Student: The target is a DUF6596 domain-containing protein from Alphaproteobacteria, possibly just one domain of it: MAERLGAVLDAIYAAFGQGWDGMEHPDAPESLTGEAIWLARLVVHLLPEEPEPAGLLALMLYCTARRRARRDASGAFVPLDRQDARLWDRTMIIEAEGLLIRAAQAGRFGRFQCEAAIQSVHVQRPITGQVNLKALRLLYDLLVQHTDSIGARIGQAVVIAEAGEPLAALGALDALPGQVARHQPWWVARAHVAGLAGQRDRALADLAQAIALTEDAAVRAYLMDVRLTLDAGP

The starting design is a 72-residue minibinder: MEDITFDEAIEKLTKLFGKILENPDFPEKAKEKIRAVMKKFSKEGITEELLREVAKVLRKFNEKKYFFIIFY

Backbone model:
């Protein structure tokens, strides 16, 4: 019965990602994100002893809780570290925290619990005043072990750079397969890391590539502003 | 909650795939790949391998925006 569980959770999350990109109205009644969350709740109910369904549900609730803070009133893109936490849905965050705590009691850690724990660290920043980089580093190391995805390795490298090792992070980003040259987030991450390393010309070149690959007008405008700020210098 | 089996939950998941196929903003090449996999459900069952194939197509078309969830 549960032998297909991992594939079911993967598919629910992938469907959530499709709805996540289309979330322009927080109260849309038949959104893909709402249906993915409902399905994950059903799986948690059906398999209460399995911790990974609760991990997936927590992950999706953390992400959805922030949807209203992703754009400001003018429609401009707002990166996670600048989001107004008063816009975050506290009911969803509280539910996600409870799910993650209960999942941990099963003693069987997995990919979705790991991803949810990463989001838990991010939602604590407005309370603590800073991002817990030590926790993020441990969690991304575990995530790479569990899933070894391009996304996990990019996130790991960004955390390495922010923890004070931007040259090592550049090496990690450059070690990824050559197909990453078509992957917009890799260029964004490398530009950011290059900037932290003091390599301004590399950061500007990487931003140009990221901008060229960015289809969302609000995200592209944000990246153009980052480039202008960096080009003007300290 | 109603008394629903795990197999019935998987059937609801396939209806969610159908909603994605009806989205005009989702790329037609990706829809064609997903339709081809879903045609196999009736003959092979909704197997772990086929579910992972659908997820892989969806993730490929999510990849640009997956990292905005993490970073932005």
């Amino acid at each position: 019965m549960a032998e297909r569980l991992g594939a079911v959770l993967d598919a629910i999350y992938a469907a959530f990602g499709q709805g996540w990109d289309g979330m322009e109205h927080p109260d849309a009644p038949e959104s893909l994100t709402g249906e993915a969350i409902w399905l994950a709740r059903l799986v948690v109910h059906l398999l209460p002893e399995e911790p990974e369904p609760a991990g997936l549900l927590a992950l999706m609730l953390y992400c959805t809780a922030r949807r209203r803070a992703r754009r400001d009133a003018s429609g401009a893109f707002v990166p996670l570290d600048r989001q107004d936490a008063r816009l975050w849905d506290r009911t969803m965050i509280i539910e996600a925290e409870g799910l993650l705590i209960r999942a941990a009691q099963a003693g069987r850690f997995g990919r979705f619990q790991c991803e949810a724990a990463i989001q838990s660290v991010h939602v604590q920043r407005p309370i603590t005043g800073q991002v817990n980089l030590k926790a993020l580093r441990l969690l991304y190391d575990l995530l790479v072990q569990h899933t070894d995805s391009i996304g996990a390795r990019i996130g790991q490298a960004v955390v390495i750079a922010e923890a004070g090792e931007p040259l090592a992070a550049l090496g990690a980003l450059d070690a990824l397969p050559g197909q990453v040259a078509r992957h917009q987030p890799w260029w964004v991450a490398r530009a950011h890391v290059a900037g932290l390393a003091g390599q301004r010309d590399r950061a500007l070149a990487d931003l140009a590539q990221a901008i060229a690959l960015t289809e969302d007008a609000a995200v592209r405008a944000y990246l153009m502003d980052v480039r202008l700020t960096l080009d003007a210098g300290p | 909650m109603e008394d629903i089996t795990f197999d019935e939950a998987i059937e609801k998941l396939t209806k969610l795939f159908g909603k994605i196929l009806e989205n005009p903003d989702f790329p037609e090449k990706a829809k064609e790949k997903i339709r081809a996999v879903m045609k196999k459900f009736s003959k092979e069952g909704i197997t772990e391998e086929l579910l992972r194939e659908v997820a892989k197509v969806l993730r490929k078309f999510n990849e640009k925006k997956y990292f905005f969830i993490i970073f932005y």

How does it sit?

Tutor: Mainly on its first and third helices. Along the first, binder F6, I10, L13 and L16 cover a hydrophobic target surface that includes V8, A11, I12 and L39. The third runs from target A7 to Q18. Binder D7 and R52 form salt bridges with target R4 and D10, respectively. Nothing here is measured in a lab; structures and outcomes alike are computed predictions.

Student: Each step is compared with the parent sequence, the best design so far. Binder L51 rests against target A7. True or false: L51I would cost some binding.

Tutor: True, a large loss is predicted. I51 touches target A7 and V8, but binder E48 loses target A7 and binder L16 loses target L32. Isoleucine branches close to the backbone, which may disturb how the helices seat.

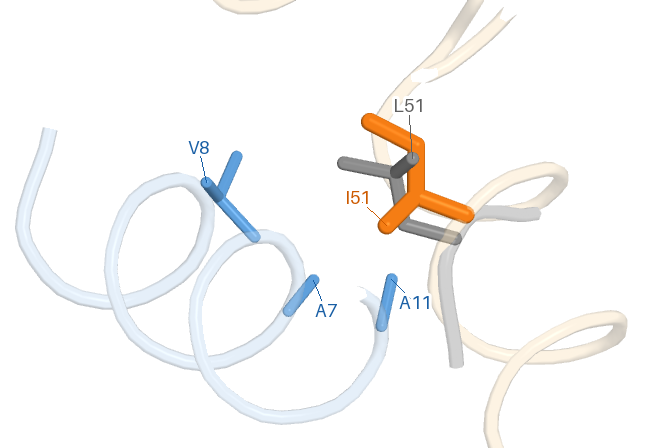
L51I beside target A7, V8 and A11, with the old side chain gray, the new one orange and target residues blue. These views use one predicted model apiece and draw its polar contacts as dashes; the discussion ignores those that don't recur across predictions.

Student: Binder F67, in the fourth helix, has no steady target contact. Assume F67R is introduced. Is binding predicted to drop?

Tutor: Yes, it is predicted to drop. R67 finds no steady partner either, and binder E63 loses target H183. The contacts leave the cause unclear.

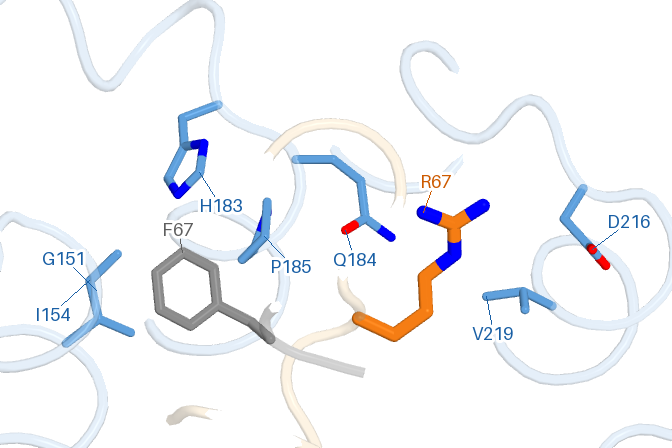
F67R with target H183, Q184, P185 and V219.

Student: Binder F26, in a loop, lies against target Q18. After F26L, does the binder attach better?

Tutor: Yes, it is predicted to attach better, and F26L enters the parent sequence. L26 only grazes target Q18, but binder I20 now packs against that glutamine and binder N23 hydrogen-bonds to it, while binder N62 loses its packing there. The smaller side chain may give its neighbors room to approach.

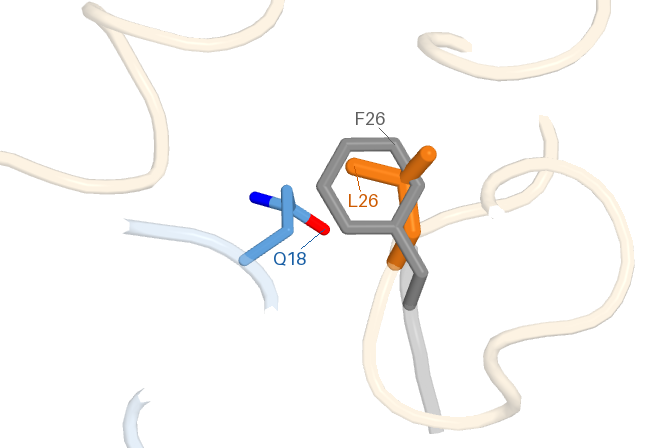
F26L with target Q18.

Student: Binder Y72, the terminal residue, touches target V188 and shares a backbone hydrogen bond with target L80. Does Y72Q weaken or strengthen the grip?

Tutor: It weakens the predicted grip. Q72 trades those contacts for a backbone hydrogen bond to target R66, and binder F68 loses target V219. The ring may help settle the tail in this parent sequence.

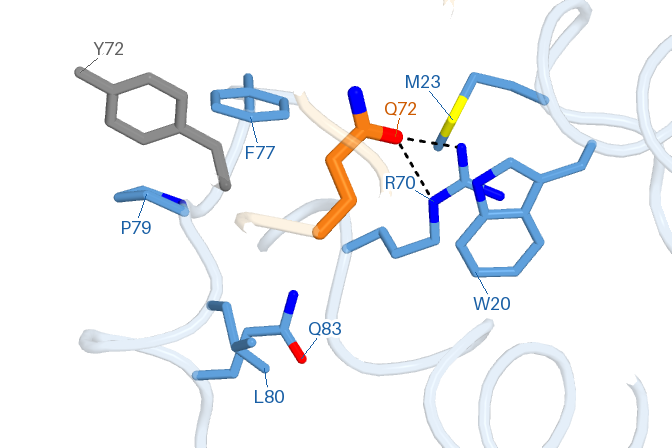
Y72Q with target W20, F77, P79 and L80.

Student: In the fourth helix, binder I69 meets target W20 and binder F71 meets target V158. Tell me if I69M with F71L compromises binding.

Tutor: No, predicted binding is intact, though no better, so the parent sequence stays. M69 keeps target W20, while L71 brushes target L80 and V158. Both remain hydrophobic, which may be enough here.

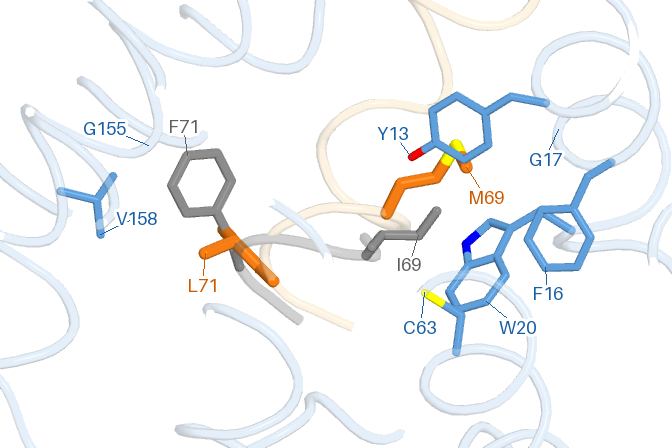
I69M and F71L with target F16, W20 and V158.

Student: Back to binder F71 on target V158. Does F71Y raise, lower or preserve binding?

Tutor: It preserves predicted binding and is not carried forward. Y71 stays on target V158 and adds a hydrogen bond to target E162. That bond may merely replace ones to water.

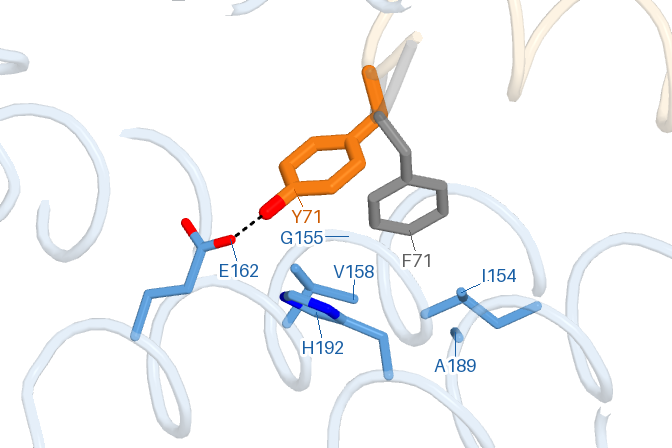
F71Y with target V158, E162 and H192.

Student: Binder E48 lies along target E3, R4 and A7, close to the like charge of E3. True or false: E48S would cost some binding.

Tutor: True, the prediction is a loss. S48 hydrogen-bonds to the backbone of target E3 but gives up the packing, and binder A55 loses target A11. Glutamate's fit apparently outweighs any repulsion.

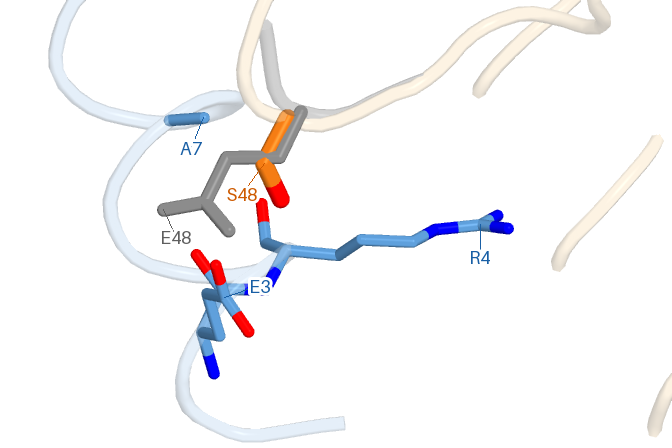
E48S with target E3, R4 and A7.

Student: Assume instead E48Y, at that same site by target E3, R4 and A7. Is binding predicted to drop?

Tutor: Yes, sharply. Y48 touches target R4 and A7, but binder A9, L16 and L51 lose target L42, L39 and A7, respectively. With serine too small to cover the site and tyrosine perhaps too bulky, glutamate's slim, flexible shape may be what suits it.

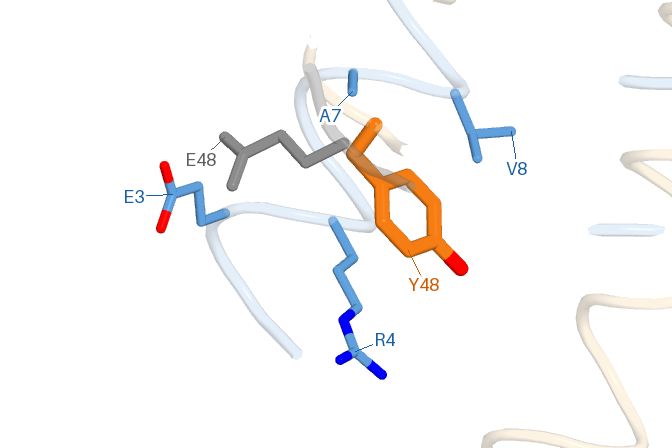
E48Y with target E3, R4, A7 and V8.

Student: Binder L13 nestles among target V8, A11, I12 and L39. After L13H, does the binder attach better?

Tutor: No, it is predicted to attach far less well. H13 keeps only target V8 and L39, and binder I20 and N23 lose their links to target Q18. A polar ring probably pays to shed water in a pocket whose side chains offer no hydrogen bonds.

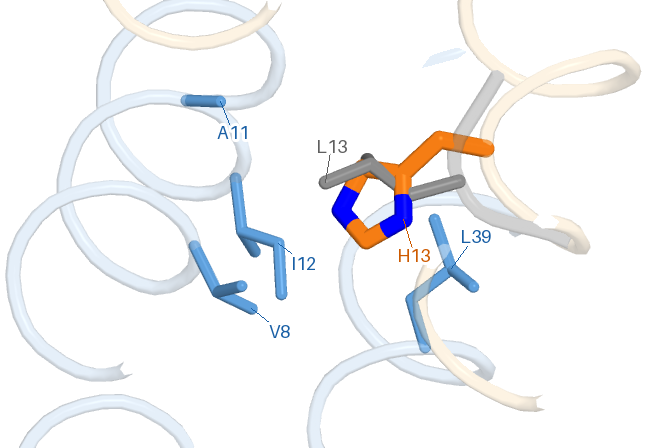
L13H with target V8, A11, I12 and L39.

Student: Binder K19 lies against target L32 and E35, forming a salt bridge with E35. Does K19Y weaken or strengthen the grip?

Tutor: It greatly weakens the predicted grip. Y19 touches target E30 and E35, but the salt bridge and the L32 contact are gone. This acidic rim likely favors a positive charge.

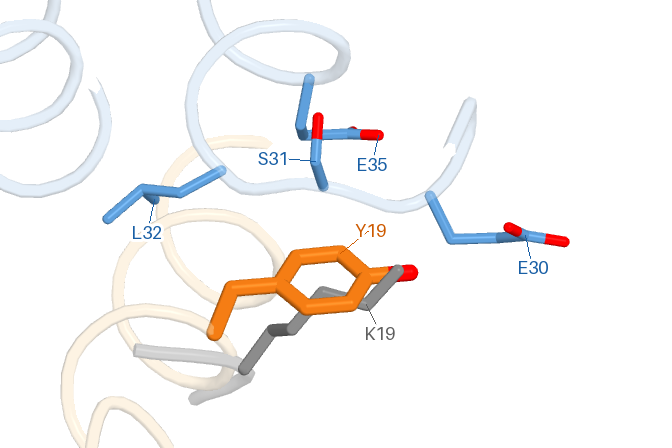
K19Y with target E30, S31, L32 and E35.

Student: Binder I10 sits on target V8. Tell me if I10T compromises binding.

Tutor: Yes, predicted binding is severely compromised. T10 hardly reaches target V8, and along the same helix binder A9, L16 and I20 lose target L42, L39 and Q18. Threonine is branched like isoleucine but smaller and polar, so it probably leaves the hydrophobic patch poorly filled.

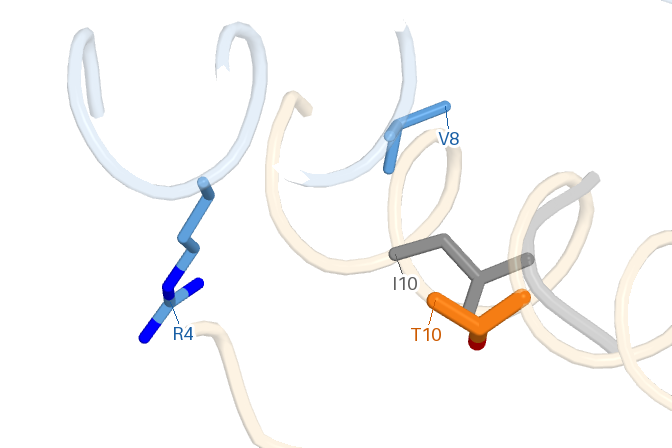
I10T with target R4 and V8.

Student: Binder F68 contacts target F77 and V219. Does F68N raise, lower or preserve binding?

Tutor: It preserves it in the prediction, leaving the parent sequence as it is. N68 retains only target F77, while binder E63 gains a hydrogen bond to target H183. This ring seems dispensable.

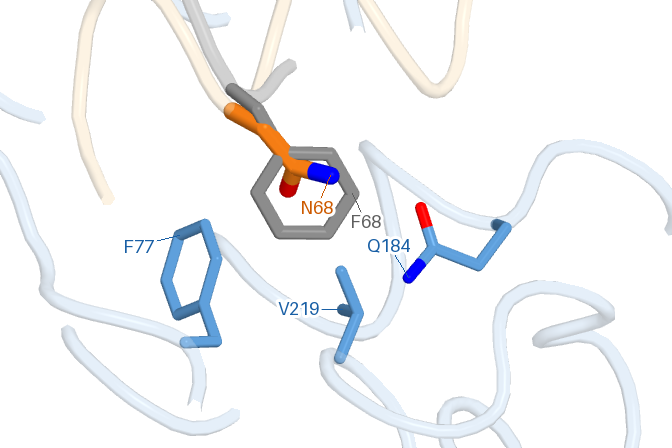
F68N with target F77, Q184 and V219.

Student: Return to binder Y72, by target L80 and V188. True or false: Y72W would cost some binding.

Tutor: False; binding is predicted to hold, without a gain that would carry it forward. W72 only skims target L80. Tyrosine's particular contacts therefore seem unnecessary, and the contacts do not explain why tryptophan fares better than glutamine.

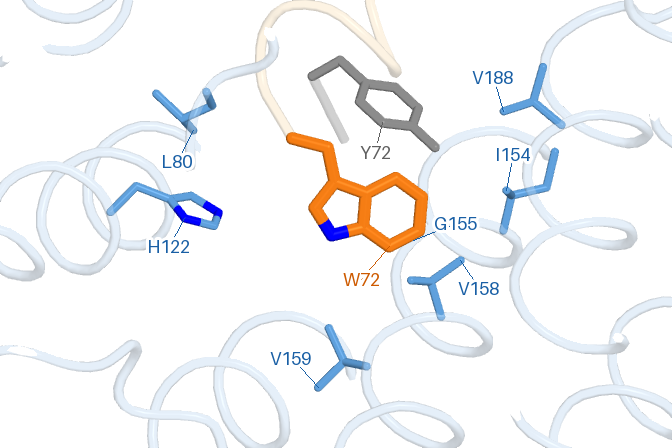
Y72W with target L80, H122, V158 and V188.

Student: Binder D25, in a loop, sits near the like charge of target D21. Assume D25R is introduced. Is binding predicted to drop?

Tutor: No, it is predicted to stay level, and the parent sequence stands. R25 makes only glancing contact with target D21 and G22. No salt bridge forms, which may be why reversing the charge brings no gain.

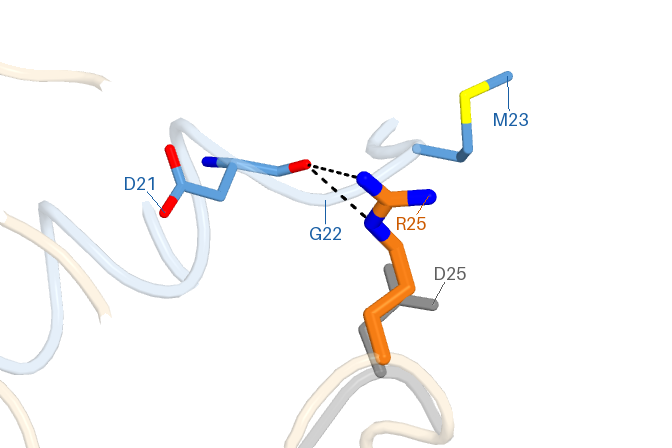
D25R with target D21, G22 and M23.

Student: Binder R52 touches target A7 and forms a salt bridge with target D10, while binder Y72 meets target L80 and V188. After R52N with Y72Q, does the binder attach better?

Tutor: No, it is predicted to attach less well. N52 loses the bridge and scarcely meets target A7, Q72 grazes target F77 and L80, and binder L13 loses target A11 and I12. Losing the bridge could matter, but Y72Q alone also lowers predicted binding, so the cost cannot be pinned on R52N.

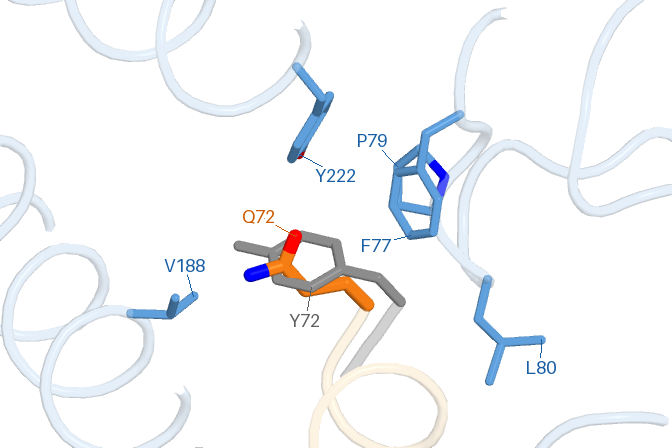
Y72Q with target F77, P79, L80 and V188.

Student: In the parent sequence, binder M1 has no steady target contact, and binder Y66 rests on target Y13. Does M1L with Y66F weaken or strengthen the grip?

Tutor: Neither; the predicted grip is essentially unchanged, and neither substitution is kept. L1 reaches target H45, and F66 touches target Y13, F16 and G17. These additions may be too peripheral to matter.

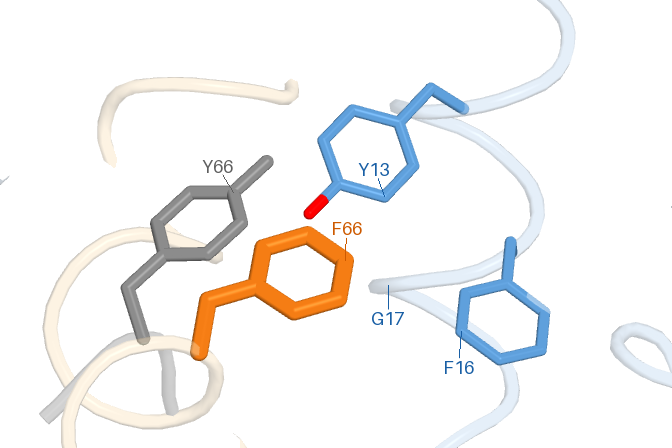
Y66F with target Y13, F16 and G17.

Student: Again binder M1 has no steady partner, and binder Y72 meets target L80 and V188. Tell me if M1F with Y72Q compromises binding.

Tutor: It doesn't; predicted binding strengthens, and both enter the parent sequence. F1 spreads across target W38, R41, L42 and H45, while Q72 makes a backbone hydrogen bond to target H122. Since Y72Q alone is unfavorable in the same parent sequence, the gain probably comes from the phenylalanine ring covering that patch. M1F is never tested alone, though, so the two may cooperate.

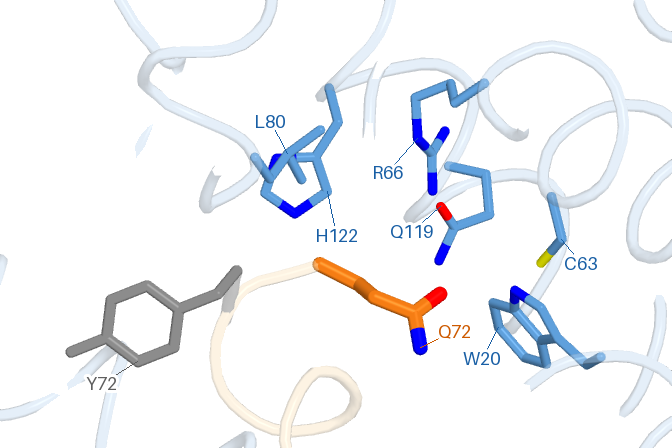
Y72Q with target R66, L80, Q119 and H122, with the old binder laid onto the new pose.

Student: Which design is best overall?

Tutor: The one carrying M1F, F26L and Y72Q, predicted with a confident interface and better binding than the start: FEDITFDEAIEKLTKLFGKILENPDLPEKAKEKIRAVMKKFSKEGITEELLREVAKVLRKFNEKKYFFIIFQ

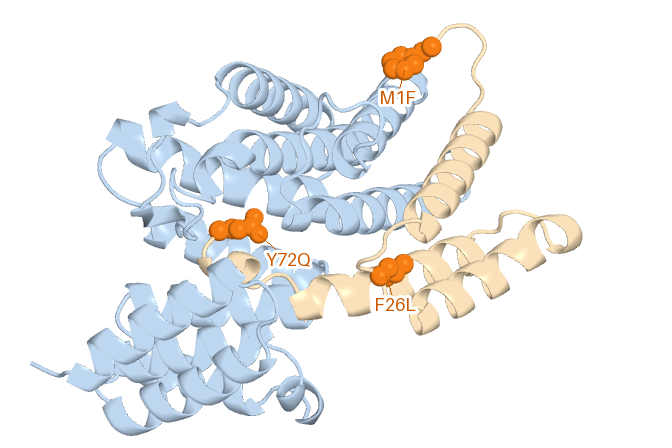
The final complex, with the target pale blue, the binder pale orange and side chains that differ from the start as orange spheres.

Student: So what does this target want from a binder?

Tutor: The predictions favor a closely fitted hydrophobic core on the first and third helices: binder I10 against target V8, binder L13 among target V8, A11, I12 and L39, and leucine rather than isoleucine at binder 51, over target A7. At the edges, they favor binder K19 paired with target E35 and glutamate at binder 48, despite the nearby like charge. Binder R52 bridges to target D10, though its contribution is not isolated.

They also favor leucine over phenylalanine at binder 26, letting its neighbors reach target Q18, and probably an aromatic ring at binder 1, beside target W38 and L42. Binder 68, 69 and 71 tolerate the changes tried, while the effect of glutamine at 72 depends on what accompanies it. The predictions argue against polar residues at binder 10 and 13, tyrosine at 19 or 48, serine at 48 and arginine at 67.